The target is the DUF7344 domain-containing protein from Halopelagius; the sequence shown may be one domain of it.

Target, numbered sequentially: MAVTENRTLPSEDLDEQLALLANDQRRAIVEILAEENRSHHVHLLAGWTAAEERGVPLDALPEQAVERMEVKLHHHHLPKLDEAGIVEYDAEENRAAPGPEMATARRLIESVRSARMN

Starting nanobody, the first reference, also numbered sequentially: DVQLVESGGGLVQPGGSLRLSCAASGDDVIFLALGWYRQAPGKQRELVATIRILGGINYADSVKGRFTISRDNAKNTVYLQMNSLRPEDTAVYYCNAVVLTLSLKVLSYWGQGTLVTVSS

The two are predicted to dock like this:
Amino acid sequence: MAVTENRTLPSEDLDEQLALLANDQRRAIVEILAEENRSHHVHLLAGWTAAEERGVPLDALPEQAVERMEVKLHHHHLPKLDEAGIVEYDAEENRAAPGPEMATARRLIESVRSARMN
Amino acid sequence: DVQLVESGGGLVQPGGSLRLSCAASGDDVIFLALGWYRQAPGKQRELVATIRILGGINYADSVKGRFTISRDNAKNTVYLQMNSLRPEDTAVYYCNAVVLTLSLKVLSYWGQGTLVTVSS
Repeated sequence: MAVTENRTLPSEDLDEQLALLANDQRRAIVEILAEENRSHHVHLLAGWTAAEERGVPLDALPEQAVERMEVKLHHHHLPKLDEAGIVEYDAEENRAAPGPEMATARRLIESVRSARMN
Repeated sequence: DVQLVESGGGLVQPGGSLRLSCAASGDDVIFLALGWYRQAPGKQRELVATIRILGGINYADSVKGRFTISRDNAKNTVYLQMNSLRPEDTAVYYCNAVVLTLSLKVLSYWGQGTLVTVSS
């Protein structure tokens, strides 16, 4: 089952996931995909991520901010997350969905968030 | 093309419980918030509970401690568990969704409503 792993993750893989999730934009992408557990159009993910980064309402985003974020998602963030198995990026359909390592990535994000709340 | 389908309404005695469900669907949207509102005869529609996609839950004061909102992300379904029901909870309950569309507009959608009657 993609959500449940039957093997121990090597510490090198954990370090790689932590490094990927150190980026605020990639964390936002992972969080929304983990919560809305289905395929999403990259344009929507870019709008969400840009709004979260700026701390503004979604309908107040400049078009350029969304466009720049979409470029980063297509060329940088989604390929990296796909390579790590955290998302499944379909560049031809312009969509991304949770990948088999999403459960692990979500746990890492939640662990950091819990530590900060205390 | 956003659809909200409510279910779970009915007739229940005071002190009883009901669980409302709202199945949310829509292509190429992000559901930013899901929630429940209610409207009793002759009254304005009022907030009951909301749950935001990554954020907090909010309840009307009149239902705190009795009602619980929750979300099943796998089914994209929101629930309202209503316990310790009172006659003043009698109303048509409406599911509400706040969505982000592909045009990056924030729009609000409403279900058809489900009737809850609390009566002996």

All structures and effects described here were computed from models of the interface, not measured by experiment.

### D28W + L54I + L102V

This mutant changed three binder loops. In CDR1, Asp28 formed a salt bridge with target Arg95. In CDR2, Leu54 packed against target Glu31, Glu35 and Trp48. In CDR3, Leu102 lay against target His41 and Leu44. Together the swaps were predicted to be strongly harmful, so the reference stayed unchanged. The model settled on no reliable placement, leaving no new contacts to read. One likely factor is charge: tryptophan cannot replace aspartate's salt bridge. The three effects cannot be separated.

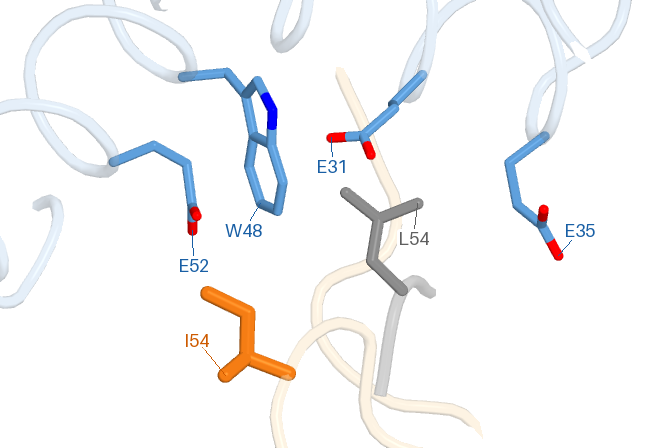
L54I in close-up, modelled onto the earlier pose, with the old side chain gray, the new one orange and target residues Glu31, Glu35, Trp48 and Glu52 blue. In every panel, a dashed line is a polar contact in that particular model; a bond that most other predictions lack is treated as absent in the text.

### L100A

Here a single CDR3 residue was swapped. Binder Leu100 had packed against target Leu44 and Leu58. The mutant was more likely to bind, by the model, and Ala100 was carried into the reference. Alanine kept only the Leu58 contact. Elsewhere, binder Ile30 gained packing on target Trp48, and binder Leu104 on target Leu58, while binder Leu102 lost target Leu44. The contacts do not clearly explain the gain, since the swapped position itself touched less of the target.

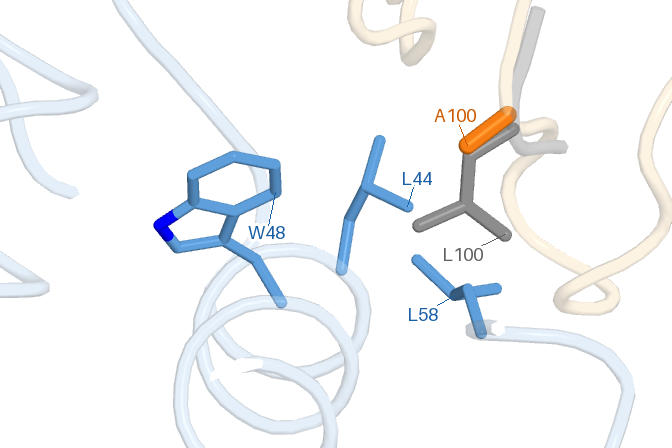
L100A in close-up, beside target residues Leu44, Trp48 and Leu58.

### G26A + D28Q + L104S

In CDR1, the backbone of Gly26 hydrogen-bonded to target Arg38, and Asp28 held its salt bridge with target Arg95. In CDR3, Leu104 packed against target His43, Leu44, Gly47, Leu58 and Val66. The combined swaps were predicted to be highly deleterious, and the reference was kept. No dependable pose emerged. Glutamine is polar but uncharged, so losing the salt bridge to Arg95 may have contributed; the other two swaps remain equally open as causes.

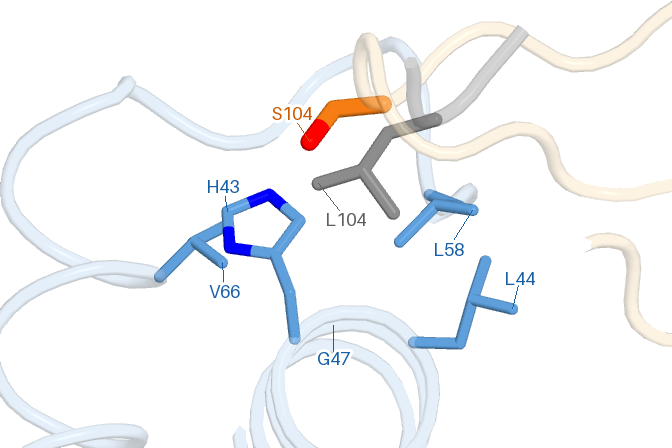
L104S in close-up, with target residues His43, Leu44, Gly47, Leu58 and Val66.

### F31H + L32W + L102F

Two neighbors in CDR1 and one residue in CDR3 changed. Binder Phe31 packed against target Glu36 and Arg38, Leu32 against target Trp48, and Leu102 against target His41 and His43. This mutant was far less likely to bind, by the model, and was not carried forward. Its placement was too uncertain to give contacts. Tryptophan and phenylalanine are bulkier than the leucines they replaced, so crowding is a possible reason, though no swap was tested alone.

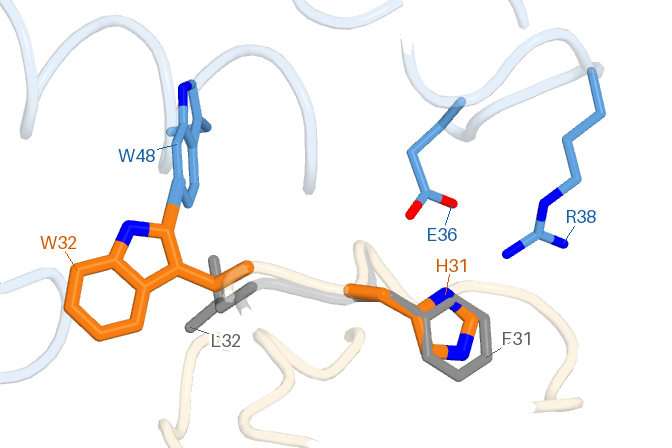
F31H and L32W in close-up, near target residues Glu36, Arg38 and Trp48.

### G26T + I30S + F31I

All three swaps fell in CDR1. The backbone of Gly26 hydrogen-bonded to target Arg38; Ile30 packed against target Ile32, Leu44 and Trp48; Phe31 packed against target Glu36 and Arg38. The set was predicted to be severely harmful, leaving the reference as it was. Again the model offered no trustworthy pose. Serine is small and polar, so it probably could not replace isoleucine's greasy packing, but the other swaps may have mattered as much.

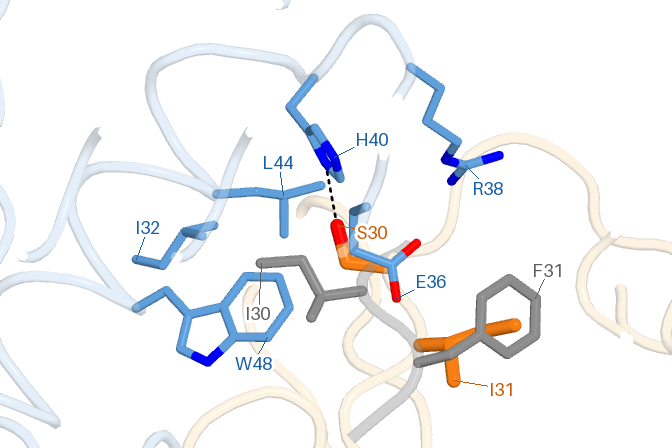
I30S and F31I in close-up, around target residues Ile32, Glu36, Arg38, His40, Leu44 and Trp48.

### R52V + L54F + A100Y

Arg52, in CDR2, made no steady contact with the target. Its neighbor Leu54 packed against target Trp48, while Ala100 in CDR3 packed against target Leu58. The mutant was predicted to be beneficial, and Val52, Phe54 and Tyr100 all entered the reference.

Phe54 now packed against target Glu31, Ile32, Glu35 and Trp48, and its backbone hydrogen-bonded to Glu35. Tyr100 packed against target Leu44, Gly47 and Leu58, with a side-chain hydrogen bond to the backbone of Leu58. Val52 still touched nothing steadily. The larger aromatic side chains likely covered more of the target, but the gain cannot be divided between them.

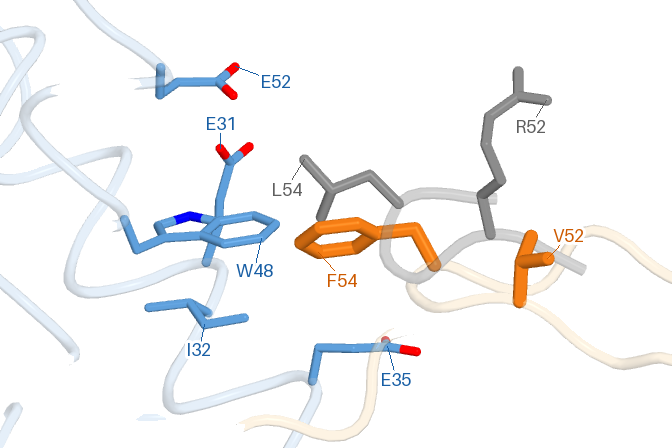
L54F and R52V in close-up, with target residues Glu31, Ile32, Glu35, Trp48 and Glu52.

### D28K + I53L + Y100Q

Binder Asp28 still paired with target Arg95. In CDR2, Ile53 packed against target Ile32, Glu35 and Trp48. Tyr100 packed against target Leu44, Gly47 and Leu58 and hydrogen-bonded to the backbone of Leu58. The swaps were predicted to be very harmful, and none was kept. The model gave no firm placement. Lysine puts a positive charge where a negative one had faced Arg95, so repulsion is a plausible contributor, alongside the two untested partners.

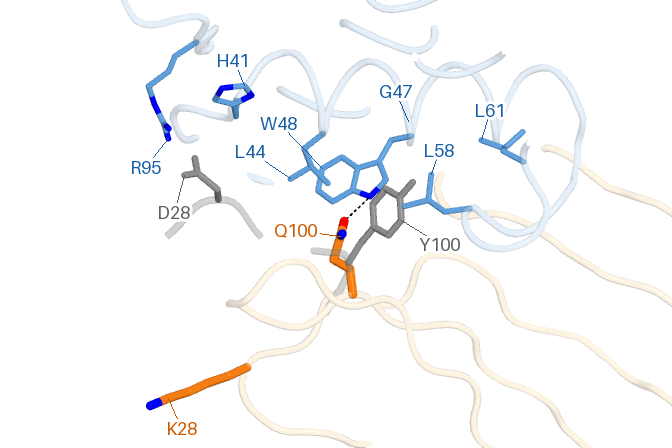
Y100Q and D28K in close-up, with target residues His41, Leu44, Gly47, Trp48, Leu58, Leu61 and Arg95.

### F31M + L104T + L107V

In CDR1, the backbone of Phe31 hydrogen-bonded to target Glu36, and its side chain packed against target Arg38. In CDR3, Leu104 packed against target His43 and Val66; Leu107 had no steady contact. This mutant was more likely to bind, by the model, so Met31, Thr104 and Val107 joined the reference.

Met31 kept the backbone bond but lost Arg38. Thr104 kept only His43. Meanwhile, binder Asp28 gained hydrogen bonds to target His40 and to the backbone of His41, plus packing on Leu44. Those added polar contacts may explain the gain, although Tyr100 lost its hydrogen bond to Leu58 and no single swap can be credited.

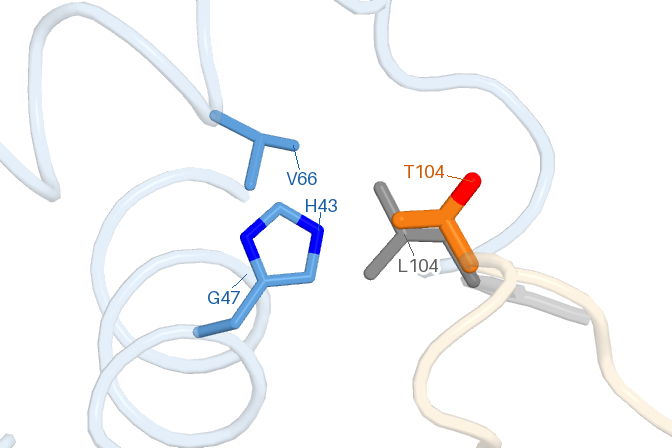
L104T in close-up, beside target residues His43, Gly47 and Val66.

### V29D + I53N + Y100F

The backbone of binder Val29 hydrogen-bonded to target Arg38. Ile53 packed against target Ile32, Glu35 and Trp48, and Tyr100 against target Leu44, Gly47 and Leu58. Together these swaps were predicted to be deleterious, and the reference stood. Asp29 retained its backbone bond, and Phe100 touched the same three residues as tyrosine. Asn53, however, kept only Glu35. Its polar side chain probably suits Ile32 and Trp48 less well than isoleucine, though the other swaps may also have contributed.

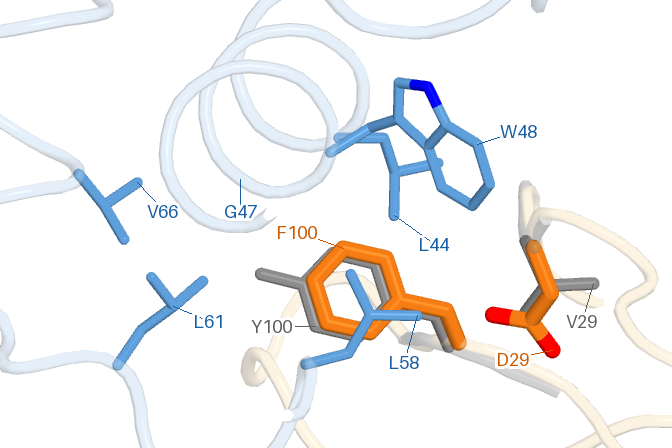
Y100F and V29D in close-up, around target residues Leu44, Gly47, Trp48, Leu58, Leu61 and Val66.

### L102S

This CDR3 swap was made alone. Binder Leu102 had packed against target His41, His43 and Leu44. Serine was predicted to be harmful here, and leucine stayed in the reference. Ser102 still packed against Leu44 and gained a backbone hydrogen bond to His43, but lost its packing on both histidines. The likely reason is that serine is too small and polar to replace leucine's greasy surface.

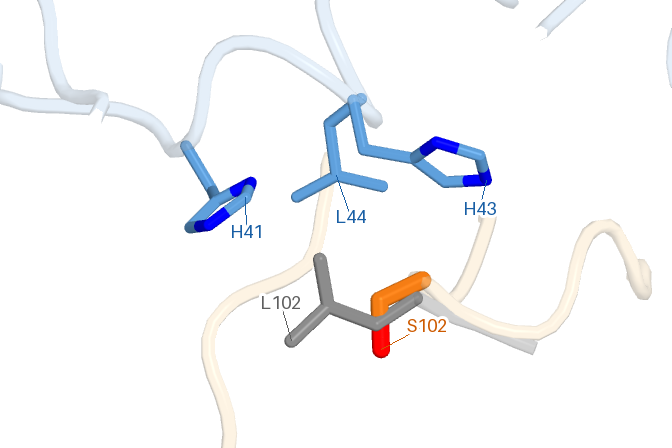
L102S in close-up, with target residues His41, His43 and Leu44.

### Y100L

Another lone CDR3 swap replaced Tyr100, which packed against target Leu44, Gly47 and Leu58. The mutant was less likely to bind, by the model, so tyrosine was retained. Leu100 kept Leu44 and Leu58 but exchanged Gly47 for Trp48. Farther away, binder Asp28 lost target Leu44, Asn73 lost Glu35 and Ala74 lost Asn37. Leucine lacks tyrosine's aromatic ring and hydroxyl, which may matter here, but the similar local contacts do not settle the reason.

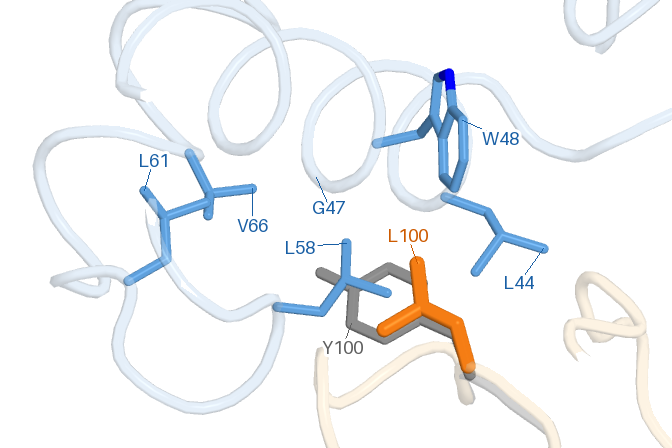
Y100L in close-up, near target residues Leu44, Gly47, Trp48, Leu58, Leu61 and Val66.

### F54L + Y100L + T104L

Binder Phe54 packed against target Glu31, Ile32, Glu35 and Trp48, with a backbone hydrogen bond to Glu35. Tyr100 packed against Leu44, Gly47 and Leu58, and Thr104 against His43. The trio was predicted to be deleterious and was set aside. Leu104 actually added Leu44, Gly47 and Val66, so more packing there did not rescue the mutant. Leu54 kept only Glu35 and Trp48; its smaller, non-aromatic side chain may be part of the cause.

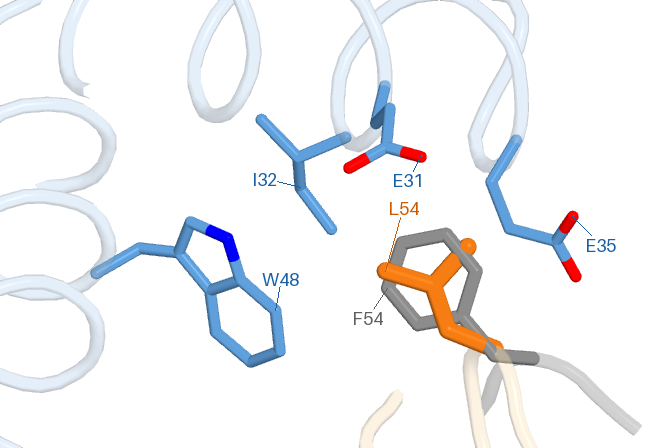
F54L in close-up, with target residues Glu31, Ile32, Glu35 and Trp48.

### M31F + F54L + Y100L

The backbone of binder Met31 hydrogen-bonded to target Glu36. Phe54 and Tyr100 held the contacts described in the previous trial. These swaps were predicted to be strongly harmful, so the reference did not change. Phe31 only grazed Glu36 and Arg38, without the backbone bond. Leu54 lost Ile32 and its own backbone bond, while Leu100 lost Gly47. Binder Asp28 also lost its contacts with His40, His41 and Leu44. Fewer polar contacts probably contributed, but the cause cannot be assigned to one swap.

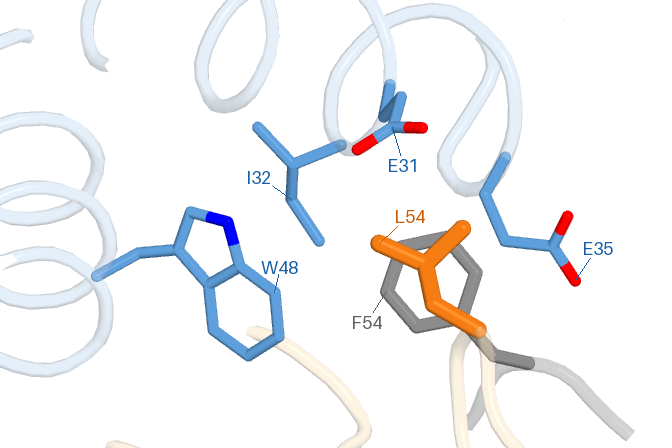
F54L in this mutant, in close-up with target residues Glu31, Ile32, Glu35 and Trp48.

### D28G + V29P + I30M

Three consecutive CDR1 residues changed. Asp28 paired with target Arg95, hydrogen-bonded to His40 and the backbone of His41, and packed against His40 and Leu44. Val29's backbone hydrogen-bonded to target Arg38, and Ile30 packed against Ile32 and Leu44. The mutant was far less likely to bind, by the model, and the reference was retained. No reliable pose was found. Glycine has no side chain to supply aspartate's charge, a probable but unisolated factor.

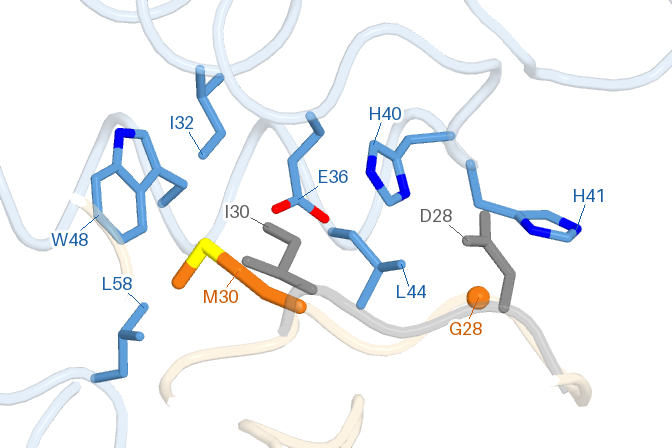
I30M and D28G in close-up, modelled onto the earlier pose, with target residues Ile32, Glu36, His40, His41, Leu44, Trp48 and Leu58.

### Y100P

Tyr100 was swapped alone, again starting from packing against target Leu44, Gly47 and Leu58. Proline was predicted to be severely deleterious, and tyrosine stayed. The model could not place the mutant with confidence. Because this was the only change, the loss can be assigned to it. Proline's rigid ring restricts the backbone, which may have disturbed the CDR3 loop.

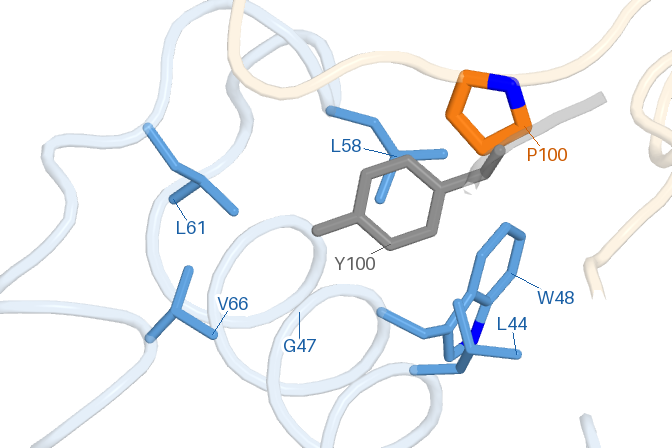
Y100P in close-up, modelled onto the earlier pose, with target residues Leu44, Gly47, Trp48, Leu58, Leu61 and Val66.

### L32I + I53R + F54L

Binder Leu32 packed against target Leu58, Ile53 against Ile32, Glu35 and Trp48, and Phe54 against Glu31, Ile32, Glu35 and Trp48. The combination was predicted to be very harmful and was not adopted. Ile32 of the binder kept Leu58. Arg53 gained a salt bridge with target Glu36 and a hydrogen bond to the backbone of Ile32, yet Leu54 lost Glu31, Ile32 and its backbone bond to Glu35. Binder Asp28 lost its hydrogen bonds to His40 and His41. The new charge pair evidently did not offset the combined damage.

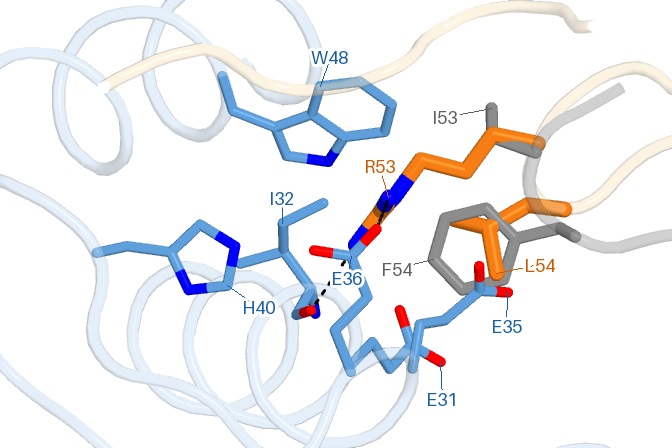
I53R and F54L in close-up, with target residues Glu31, Ile32, Glu35, Glu36, His40 and Trp48.

### D28S + I30V + L102I

Asp28 held its salt bridge and hydrogen bonds, Ile30 packed against target Ile32 and Leu44, and Leu102 against His41, His43 and Leu44. The swaps were predicted to be highly deleterious, leaving the reference intact. The modelled binder moved to another site: Ser28 only brushed target Ser111, Val30 packed against Arg107 and Leu108, and Ile102 against Ser114 and Ala115. Serine's lack of charge may have weakened the original placement, but the three swaps were not separated.

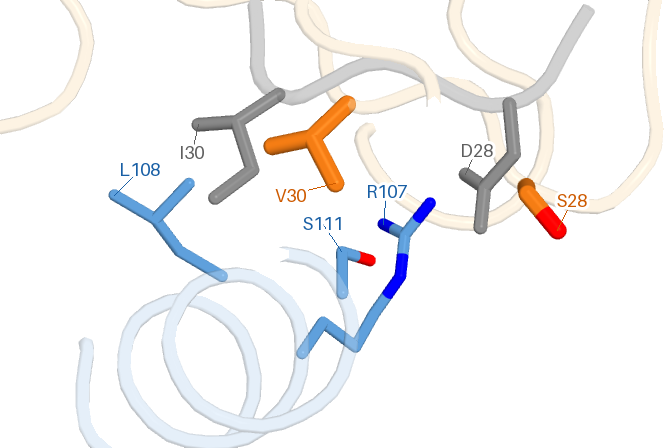
D28S and I30V in close-up, with the old binder laid onto the new pose beside target residues Arg107, Leu108 and Ser111.

### The best design and its lessons

The overall best was the F31M + L104T + L107V mutant, which also carried R52V, L54F and Tyr100. It was predicted to be much more likely to bind than the starting nanobody.

Final nanobody: DVQLVESGGGLVQPGGSLRLSCAASGDDVIMLALGWYRQAPGKQRELVATIVIFGGINYADSVKGRFTISRDNAKNTVYLQMNSLRPEDTAVYYCNAVVYTLSTKVVSYWGQGTLVTVSS

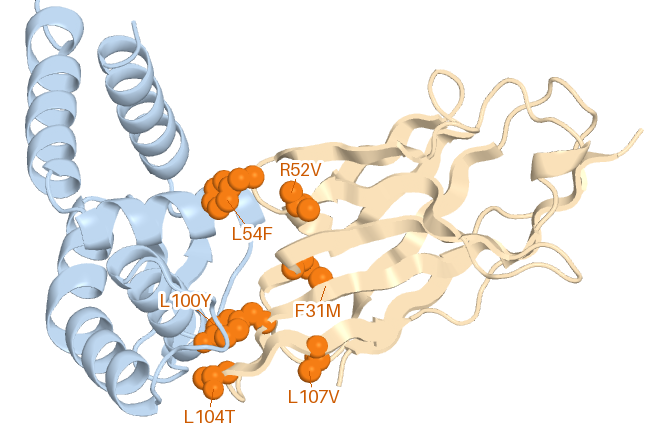
The whole final complex, with the target pale blue, the binder pale orange and side chains that differ from the start shown as orange spheres.

The predictions favor a binder that combines greasy packing with well-placed charge. At position 28, they favor aspartate, facing target Arg95, His40 and His41; every replacement failed, but always alongside other swaps. Ile30 and Ile53 suit the greasy patch around target Ile32, with Leu44 near the former and Trp48 near the latter. Phenylalanine at 54 is favored over leucine or isoleucine, though never tested alone.

In CDR3, leucine at 102 has direct support over serine, and tyrosine at 100 over leucine and proline. Alanine at 100 beat leucine in the earlier background, so size alone is not the rule. Threonine at 104 is acceptable beside target His43, and extra packing by leucine there brought no evident benefit. Methionine at 31 belongs to the best design, but its own contribution remains unknown.

The predictions advise against removing the charge at 28, putting polar side chains in the greasy contacts at 53 and 102, or placing proline at 100. They also caution that a new salt bridge or a longer contact list does not guarantee a better binder.